# Interface edits in a minibinder against an archaeal helix-turn-helix regulator

The target was a helix-turn-helix transcriptional regulator from a Euryarchaeota archaeon.

Target sequence: MGSTPVEPPVPIVPFKNCPIATSLGVLGRKWSLLIIRDIGWKRADRFNALLRTIPGLTPRMLALRLSELEDADMIHRVETHNSPKLVRWALTKKGEDIMPVLMRLVAFGSRWFPERIFEDERPRTLAEIYPENGGNHPWITGAPD

Starting binder sequence: DEEKKEKEAKEAAIDAAMDELMSQLKKIKKSKDSKEEVVKKMEKALPNFLKKHKANETLKQEAKEIFKAFLESLNQ

Predicted structure:
């Protein structure tokens, strides 16, 4: 019974440009979503912290992505220390809206690539990974801010 | 431990310096100057930065990569 294809939803407002394609213009560059993830989730908010948390990321690529994400208003600089002056990267409100999208990627990866993700290689749903707080977490529900 | 403490201090200095360089290069890139003048200003910024931060070889290598990235971003 669950094998019947679902009809795609039809928008009642026409799109001038595809929202997915428009979003990928900002987010579709290699490393961009992982940088957002690590700033917002892991609190890896400095240049070398990001290099350490994202395998394969080079200083050249990180510099380009940070500049691009800042230009798109996905991240911004926050001064957090008085002396020496230390600037940290943080998500803007616009950037934080990506966290629910990342949670859907967690769901997708956990279902279809469990052999790469879990020691026992068994697939899991978000509810199985985040049983108590995850059911109501804004990143999981996608609740408007 | 002295080794761990020294490593953390070096990393903090590198992070502060990287932010300084990236902020400087971004300001130059976003100026109202011509593309040729932007390139000239960027080409001066790297030697000045390296002179200021002579003590750290890792910082020098990372700074060169960041500078290369910003120059390349001007050419699309």

All structures and changes in binding described here were computed predictions, not laboratory measurements.

## The binder's two contact helices

The first variant was Asp19Trp + Glu62Leu + Ile66Trp. On binder helix 1, Asp19 had formed a salt bridge with target Arg77; on helix 3, Glu62 had touched target Pro59, and Ile66 target Phe47 and Ala63. After these edits, the binder was predicted to hold the target far more loosely than the starting design, which remained the baseline. No reliable complex emerged, perhaps because tryptophan crowded position 66.

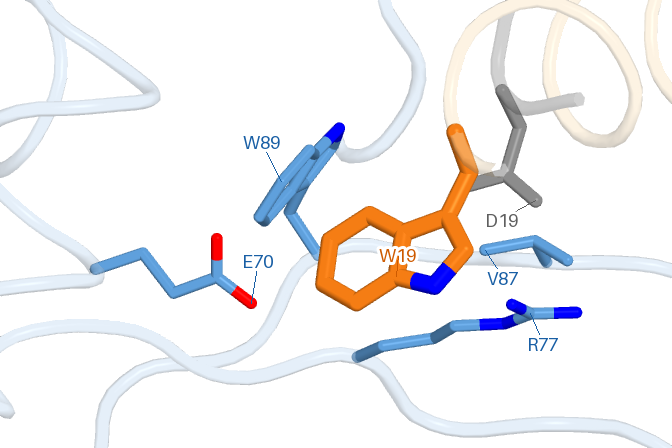
Asp19Trp near target Arg77 and Val87, with the old side chain gray, the new one orange and target residues blue. Throughout, dashed lines are the polar contacts of just the one model drawn; the text counts only contacts that most of the models share.

Ala16Lys + Met22Arg + Lys26Glu + Glu62Ala included Met22, which lay against target Phe47, Ala63 and Leu66, and Lys26, which paired with target Glu70 and Asp71. In short, predicted binding was far worse. The binder could not be placed with confidence, plausibly because arginine brought charge into a hydrophobic patch while Glu26 faced other acids.

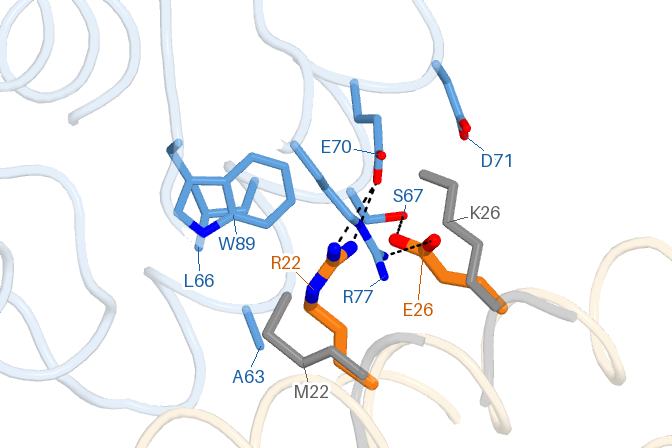
Met22Arg and Lys26Glu beside target Ala63, Leu66, Glu70 and Asp71.

Glu11Asp + Asp19Val + Glu65Met altered the acids that met target Arg52, Arg77 and Arg60, respectively. Predicted affinity declined steeply from the baseline. No dependable pose was found; shortening or removing these acids may have weakened attraction to the arginines.

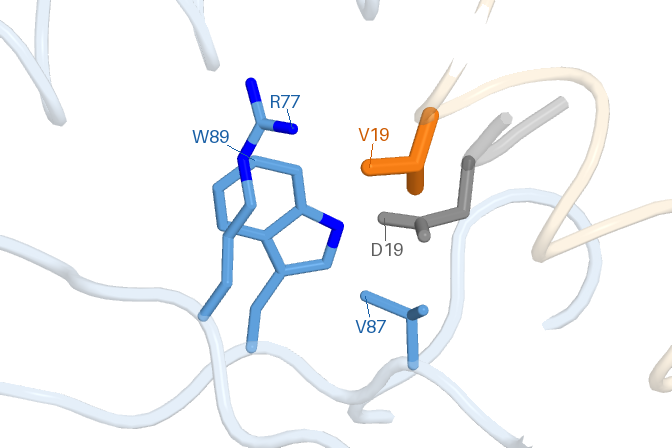
Asp19Val beside target Arg77, Val87 and Trp89.

Lys30His + Glu62Gln + Ile66Val changed a lysine paired with target Asp71 and the residues covering target Pro59, Phe47 and Ala63. With these swapped in, the design became a far stronger predicted binder and the new baseline. His30 hydrogen-bonded to target Asp71, Gln62 added a hydrogen bond to target Asn48, and Val66 kept isoleucine's partners. Binder Glu11 and Glu65 also gained packing against target Asn48 and Pro59, respectively. The helices may have seated more closely, although no single edit could be credited.

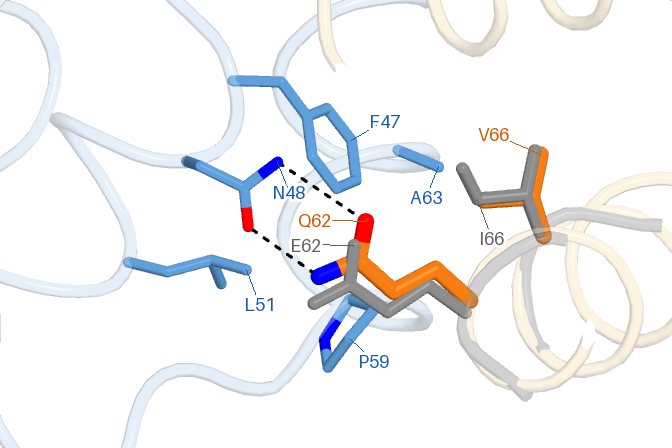
Glu62Gln and Ile66Val facing target Phe47, Asn48, Pro59 and Ala63.

## The surface around target Phe47, Asn48 and Ala63

In Ile14Val + Met22Arg + Ala69Glu, Ile14 had grazed target Asn48, Met22 had filled the hydrophobic patch, and Ala69 had rested on target Arg60 and Leu64. The modelled hold was far looser than the baseline's. No credible complex formed, and burying Arg22 was again a plausible cost.

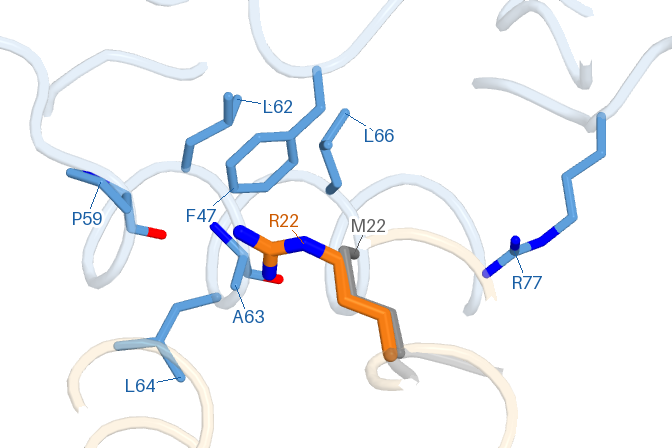
Met22Arg, overlaid on the earlier design's pose, near target Phe47, Ala63 and Leu66.

Val66Ile + Ala69Pro + Phe70Met altered the stretch of helix 3 lying along target Arg60, Ala63, Leu64 and Ser67. Put briefly, the prediction was much worse. The pose was uncertain, but proline, which cannot donate a backbone hydrogen bond, may have distorted the helix.

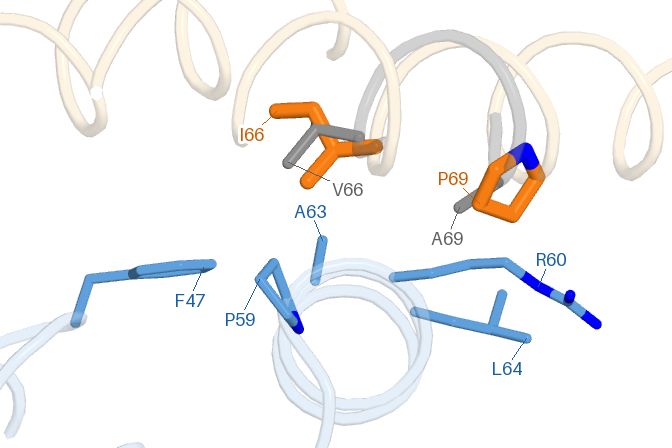
Val66Ile and Ala69Pro opposite target Phe47, Arg60, Ala63 and Leu64.

Asp15Gln + Met18Ile + Ser23Glu + Glu72Gln followed. Asp15 had engaged target Arg46 and Asn48, while the others had met target Phe47, Arg77 and Arg60, respectively. Computed affinity fell far below the baseline. Gln15 still hydrogen-bonded to target Asn48, but salt bridges to target Arg46, Arg52, Arg60 and Arg77 vanished, and Glu23 approached the like-charged target Glu79. Poorer charge matching probably contributed.

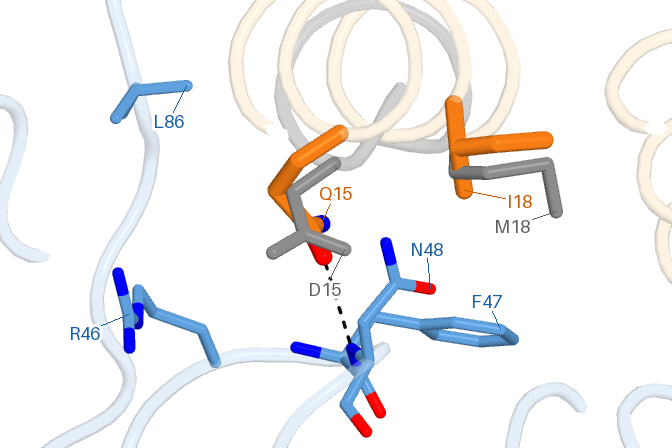
Asp15Gln and Met18Ile beside target Arg46, Phe47 and Asn48.

Ile14Val + Asp15Lys + Asp19Glu + Ser23Tyr changed the helix 1 face that contacted target Arg46, Asn48, Arg77 and Val87. The design ended up a far weaker predicted binder. No reliable pose remained, though repulsion between Lys15 and target Arg46 was a reasonable suspect.

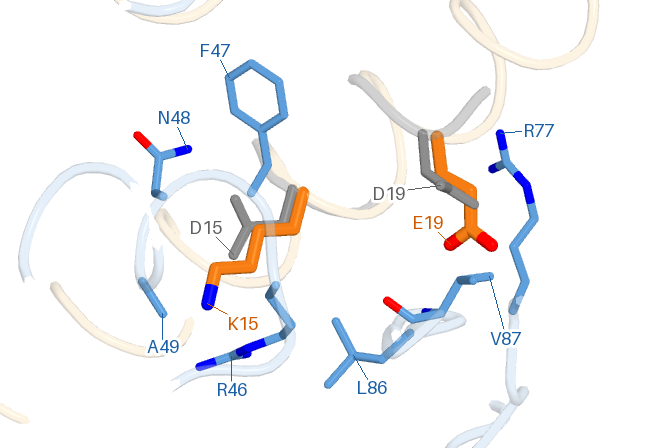
Asp19Glu and Asp15Lys, overlaid on the earlier design's pose, near target Arg46, Asn48 and Arg77.

His30Lys + Gln62Glu + Val66Ile + Ala69Asp restored the starting sequence except at the alanine touching target Arg60 and Leu64. The binder was expected to grip far more loosely than the baseline. Unlike the starting design, it had no well-defined placement, suggesting that Asp69 added a cost of its own.

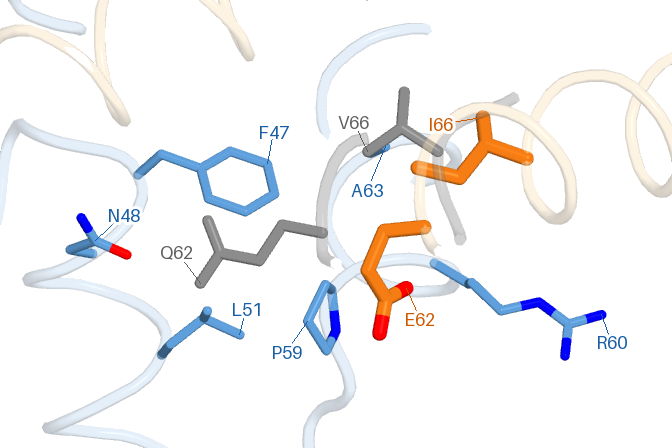
Gln62Glu and Val66Ile near target Phe47, Asn48, Pro59 and Ala63.

In Thr58Lys + Gln62Phe + Phe67Asp + Glu72Lys, Gln62 had bonded to target Asn48 and Glu72 to target Arg60; the others had no steady partner. The computed verdict was far worse. Phe62 packed against target Phe47, Leu51 and Pro59 without the hydrogen bond, and Lys72 put a positive charge beside target Arg60. The new packing apparently could not compensate, and Asp67 may also have disturbed the binder's fold.

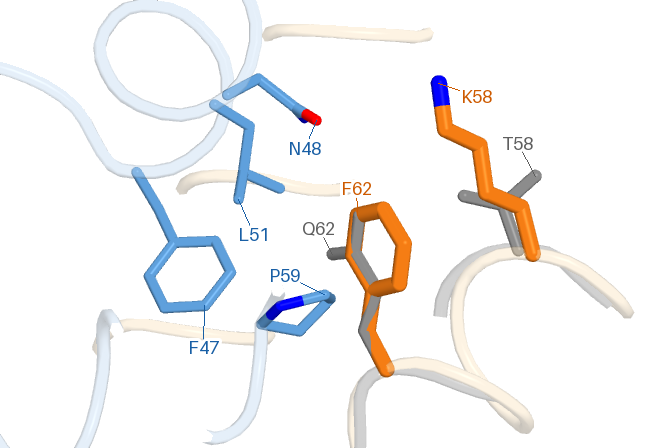
Gln62Phe and Thr58Lys near target Phe47, Asn48, Leu51 and Pro59.

## The target's Leu86 loop and the helix bearing Ala63

In Ala12Leu + Met18Ile + Ser23Thr + Lys68Glu, the first three residues had touched target Leu86, Phe47 and Arg77, respectively, while Lys68 had no lasting contact. Predicted affinity improved, and this variant became the baseline. Leu12 reached target Arg46 as well as Leu86, Ile18 and Thr23 kept their predecessors' partners, and binder Phe70 eased away from target Ser67. Leucine's longer hydrophobic reach offered one explanation, but was never tested alone.

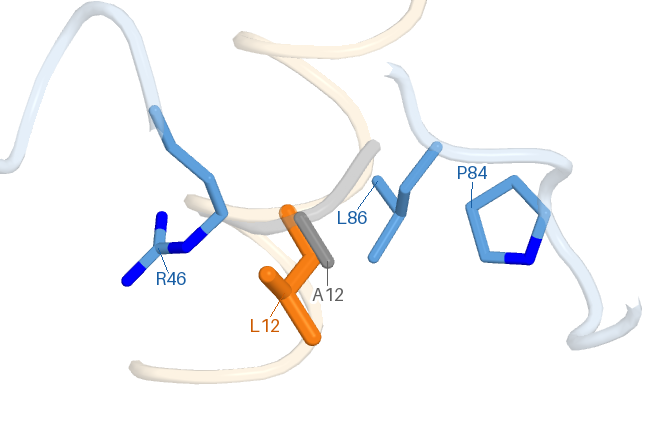
Ala12Leu beside target Arg46, Pro84 and Leu86.

Met22Ile + Gln62Leu + Val66Ala altered the residues covering target Phe47, Ala63 and Leu66 and the glutamine bonded to target Asn48. These edits left a much weaker binder in the prediction. Ile22 no longer reached target Leu66, Leu62 lacked the hydrogen bond, and Ala66 only grazed target Ala63, suggesting an underfilled interface.

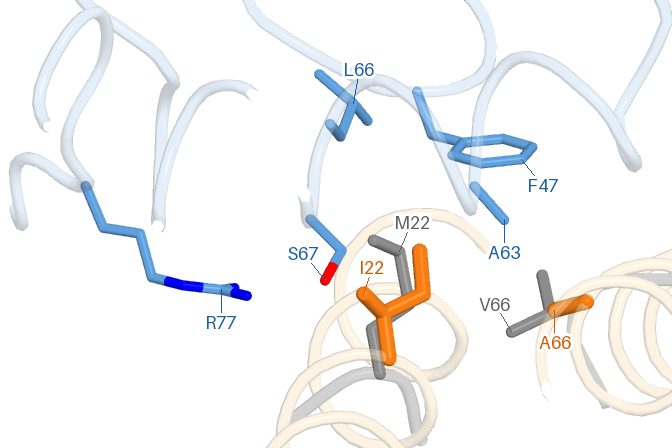
Met22Ile and Val66Ala facing target Phe47, Ala63 and Leu66.

Ile14Gln + Ala69Met + Phe70His replaced the alanine on target Arg60 and Leu64, along with residues that brushed target Asn48 and Ser67. The binder was predicted to hold on more loosely than the baseline. Met69 added contact with target Ala63, but His70 found no steady partner and binder Met22 lost target Leu66. Extra bulk at 69 may have shifted the central packing.

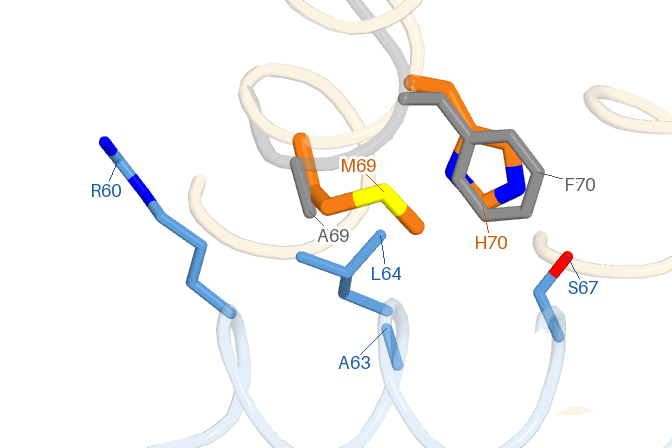
Ala69Met and Phe70His along target Arg60, Ala63, Leu64 and Ser67.

In Lys26Arg + Gln62Lys + Val66Phe, Lys26 had paired with target Glu70 and Asp71, Gln62 had met target Asn48 and Pro59, and Val66 target Phe47 and Ala63. In sum, modelled binding was far worse. No trustworthy pose emerged; phenylalanine, like tryptophan earlier, may have been too large for position 66.

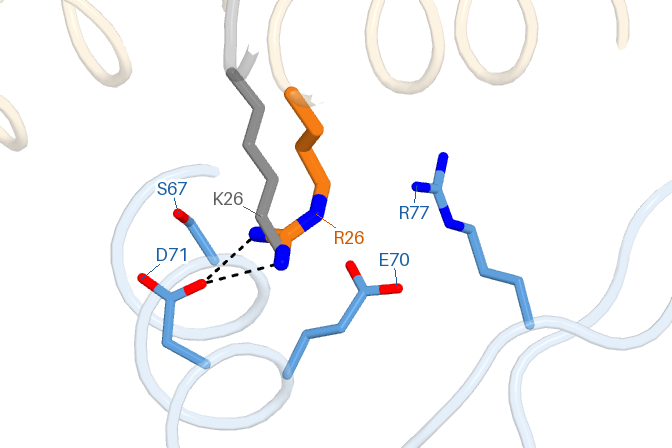
Lys26Arg near target Ser67, Glu70 and Asp71.

## The flanks at target Val87 and Arg60

In Glu11Pro + Ala16Val + Asp19Ile + Glu65Arg, Glu11 had bridged target Arg46 and Arg52, and the others had touched target Pro84, Val87 and Arg60, respectively. Expected affinity dropped sharply from the baseline. Ile19 still packed against target Val87, but Pro11 made no stable contact and Arg65 lay against target Arg60. Lost salt bridges and added positive charge probably outweighed new packing elsewhere.

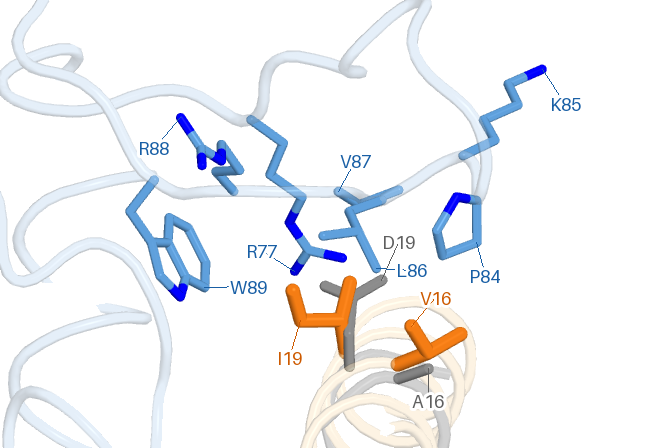
Asp19Ile and Ala16Val beside target Arg77, Pro84, Leu86 and Val87.

Ile18Tyr + Asp19Ser + Gln62Phe + Val66Ile changed residues contacting target Phe47, Val87, Asn48, Pro59 and Ala63. The result was a far weaker predicted binder. Packing at the edited sites survived, but target Asn48 lost its side-chain hydrogen bonds to binder positions 15 and 62, and binder Glu11 lost target Arg46. Erosion of this polar network was the likely cause.

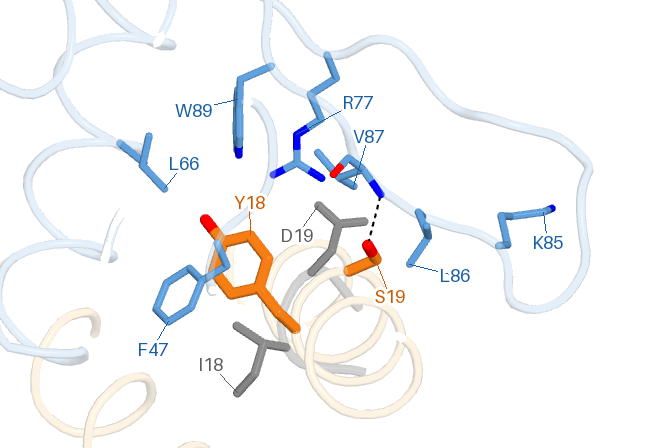
Asp19Ser and Ile18Tyr near target Phe47, Arg77 and Val87.

Asp15Glu + Glu65Tyr + Ala69Asp + Phe70Leu altered the aspartate held by target Arg46 and Asn48 and the helix 3 face along target Pro59, Arg60, Leu64 and Ser67. The computed grip was far looser than the baseline's. Without a reliable complex, contacts could not explain the loss.

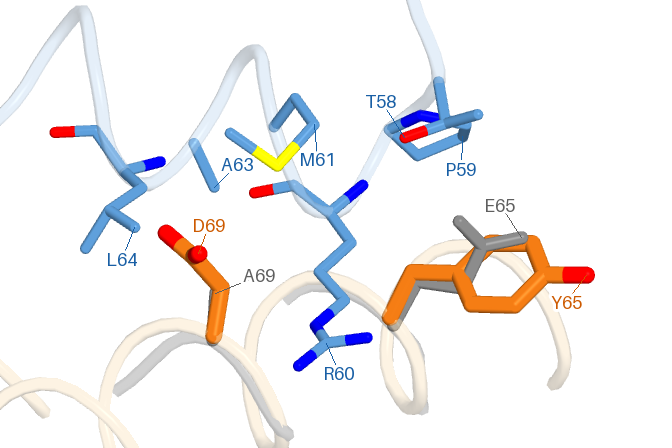
Glu65Tyr and Ala69Asp, overlaid on the earlier design's pose, near target Pro59, Arg60 and Leu64.

In Ile18Met + Thr23Ser + Ala69Asp, Ile18 had touched target Phe47, Thr23 target Arg77, and Ala69 target Arg60 and Leu64. In a word, the prediction was worse. Met18 and Ser23 kept those partners. Asp69 formed a salt bridge with target Arg60 but left target Leu64, and binder Glu65 stopped packing against that arginine. The new ion pair may not have repaid the lost packing.

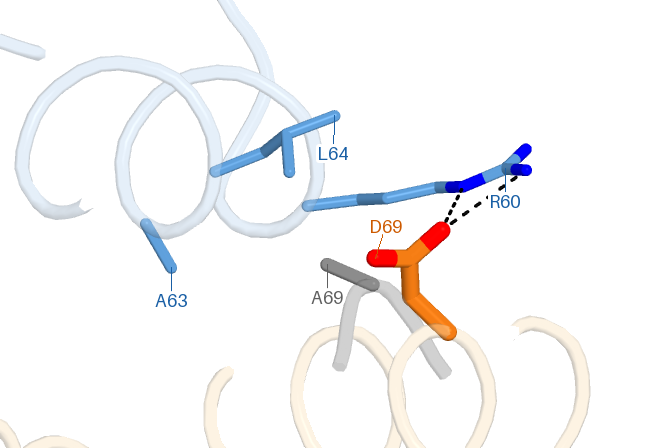
Ala69Asp beside target Arg60, Ala63 and Leu64.

In Ile14Arg + Asp19Phe + Val39Ile + Ala63Gly, Ile14 had brushed target Asn48 and Asp19 had rested on target Val87; binder Val39 and Ala63 made no steady contact. Predicted affinity showed no real departure from the baseline, which was retained. Phe19 spread across target Arg77, Val87, Arg88 and Trp89, while binder Glu11 lost its salt bridge to target Arg46. Gains and losses may have cancelled.

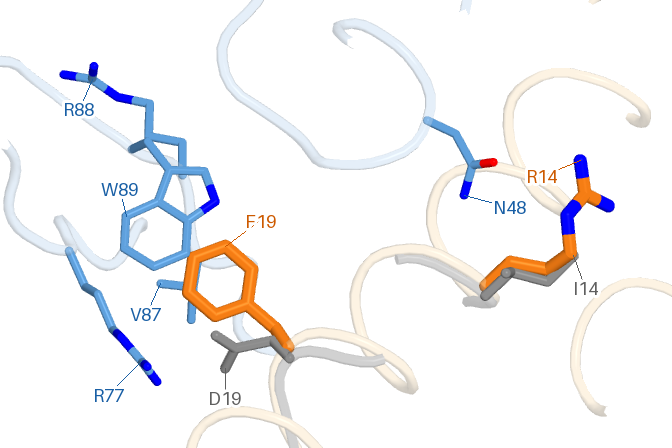
Asp19Phe and Ile14Arg near target Asn48, Arg77, Val87 and Trp89.

## The interface as a whole

The best design combined Lys30His + Glu62Gln + Ile66Val with Ala12Leu + Met18Ile + Ser23Thr + Lys68Glu. It was predicted to bind far better than the starting design, through a confidently modelled interface.

Final binder sequence: DEEKKEKEAKELAIDAAIDELMTQLKKIKHSKDSKEEVVKKMEKALPNFLKKHKANETLKQQAKEVFEAFLESLNQ

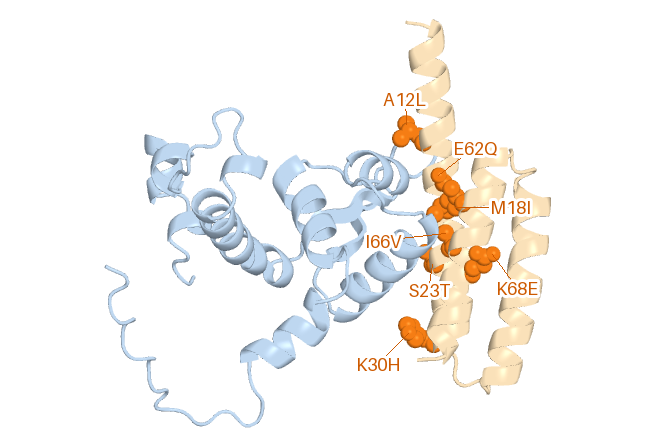
The final complex, with the target pale blue, the binder pale orange and side chains that differ from the start as orange spheres.

Because edits always came in groups, the preferences of individual positions remained inferences. At the centre, the predictions favored medium-sized hydrophobic side chains over target Phe47, Ala63 and Leu66: methionine at binder position 22, valine at 66 and isoleucine, or possibly methionine, at 18. Leucine at 12 extended the packing to target Leu86, and a small alanine at 69 suited target Arg60 and Leu64.

Around this centre, the predictions favored matched charges and hydrogen bonds. Binder Glu11 and Asp15 met target Arg46, with Glu11 also reaching target Arg52; Glu65 and Glu72 met target Arg60; and Lys26 paired with target Glu70 and Asp71. Binder Asp15 and Gln62 hydrogen-bonded to target Asn48, and Thr23 to target Arg77. Position 19 accepted phenylalanine in one combination, without net gain.

The predictions disfavored designs that put charge at 22, replaced Gln62, Val66 or Ala69, introduced proline into a contact helix, or set like charges across the interface. Added packing did not improve predicted binding when it came at the expense of the polar network around target Arg46 and Asn48.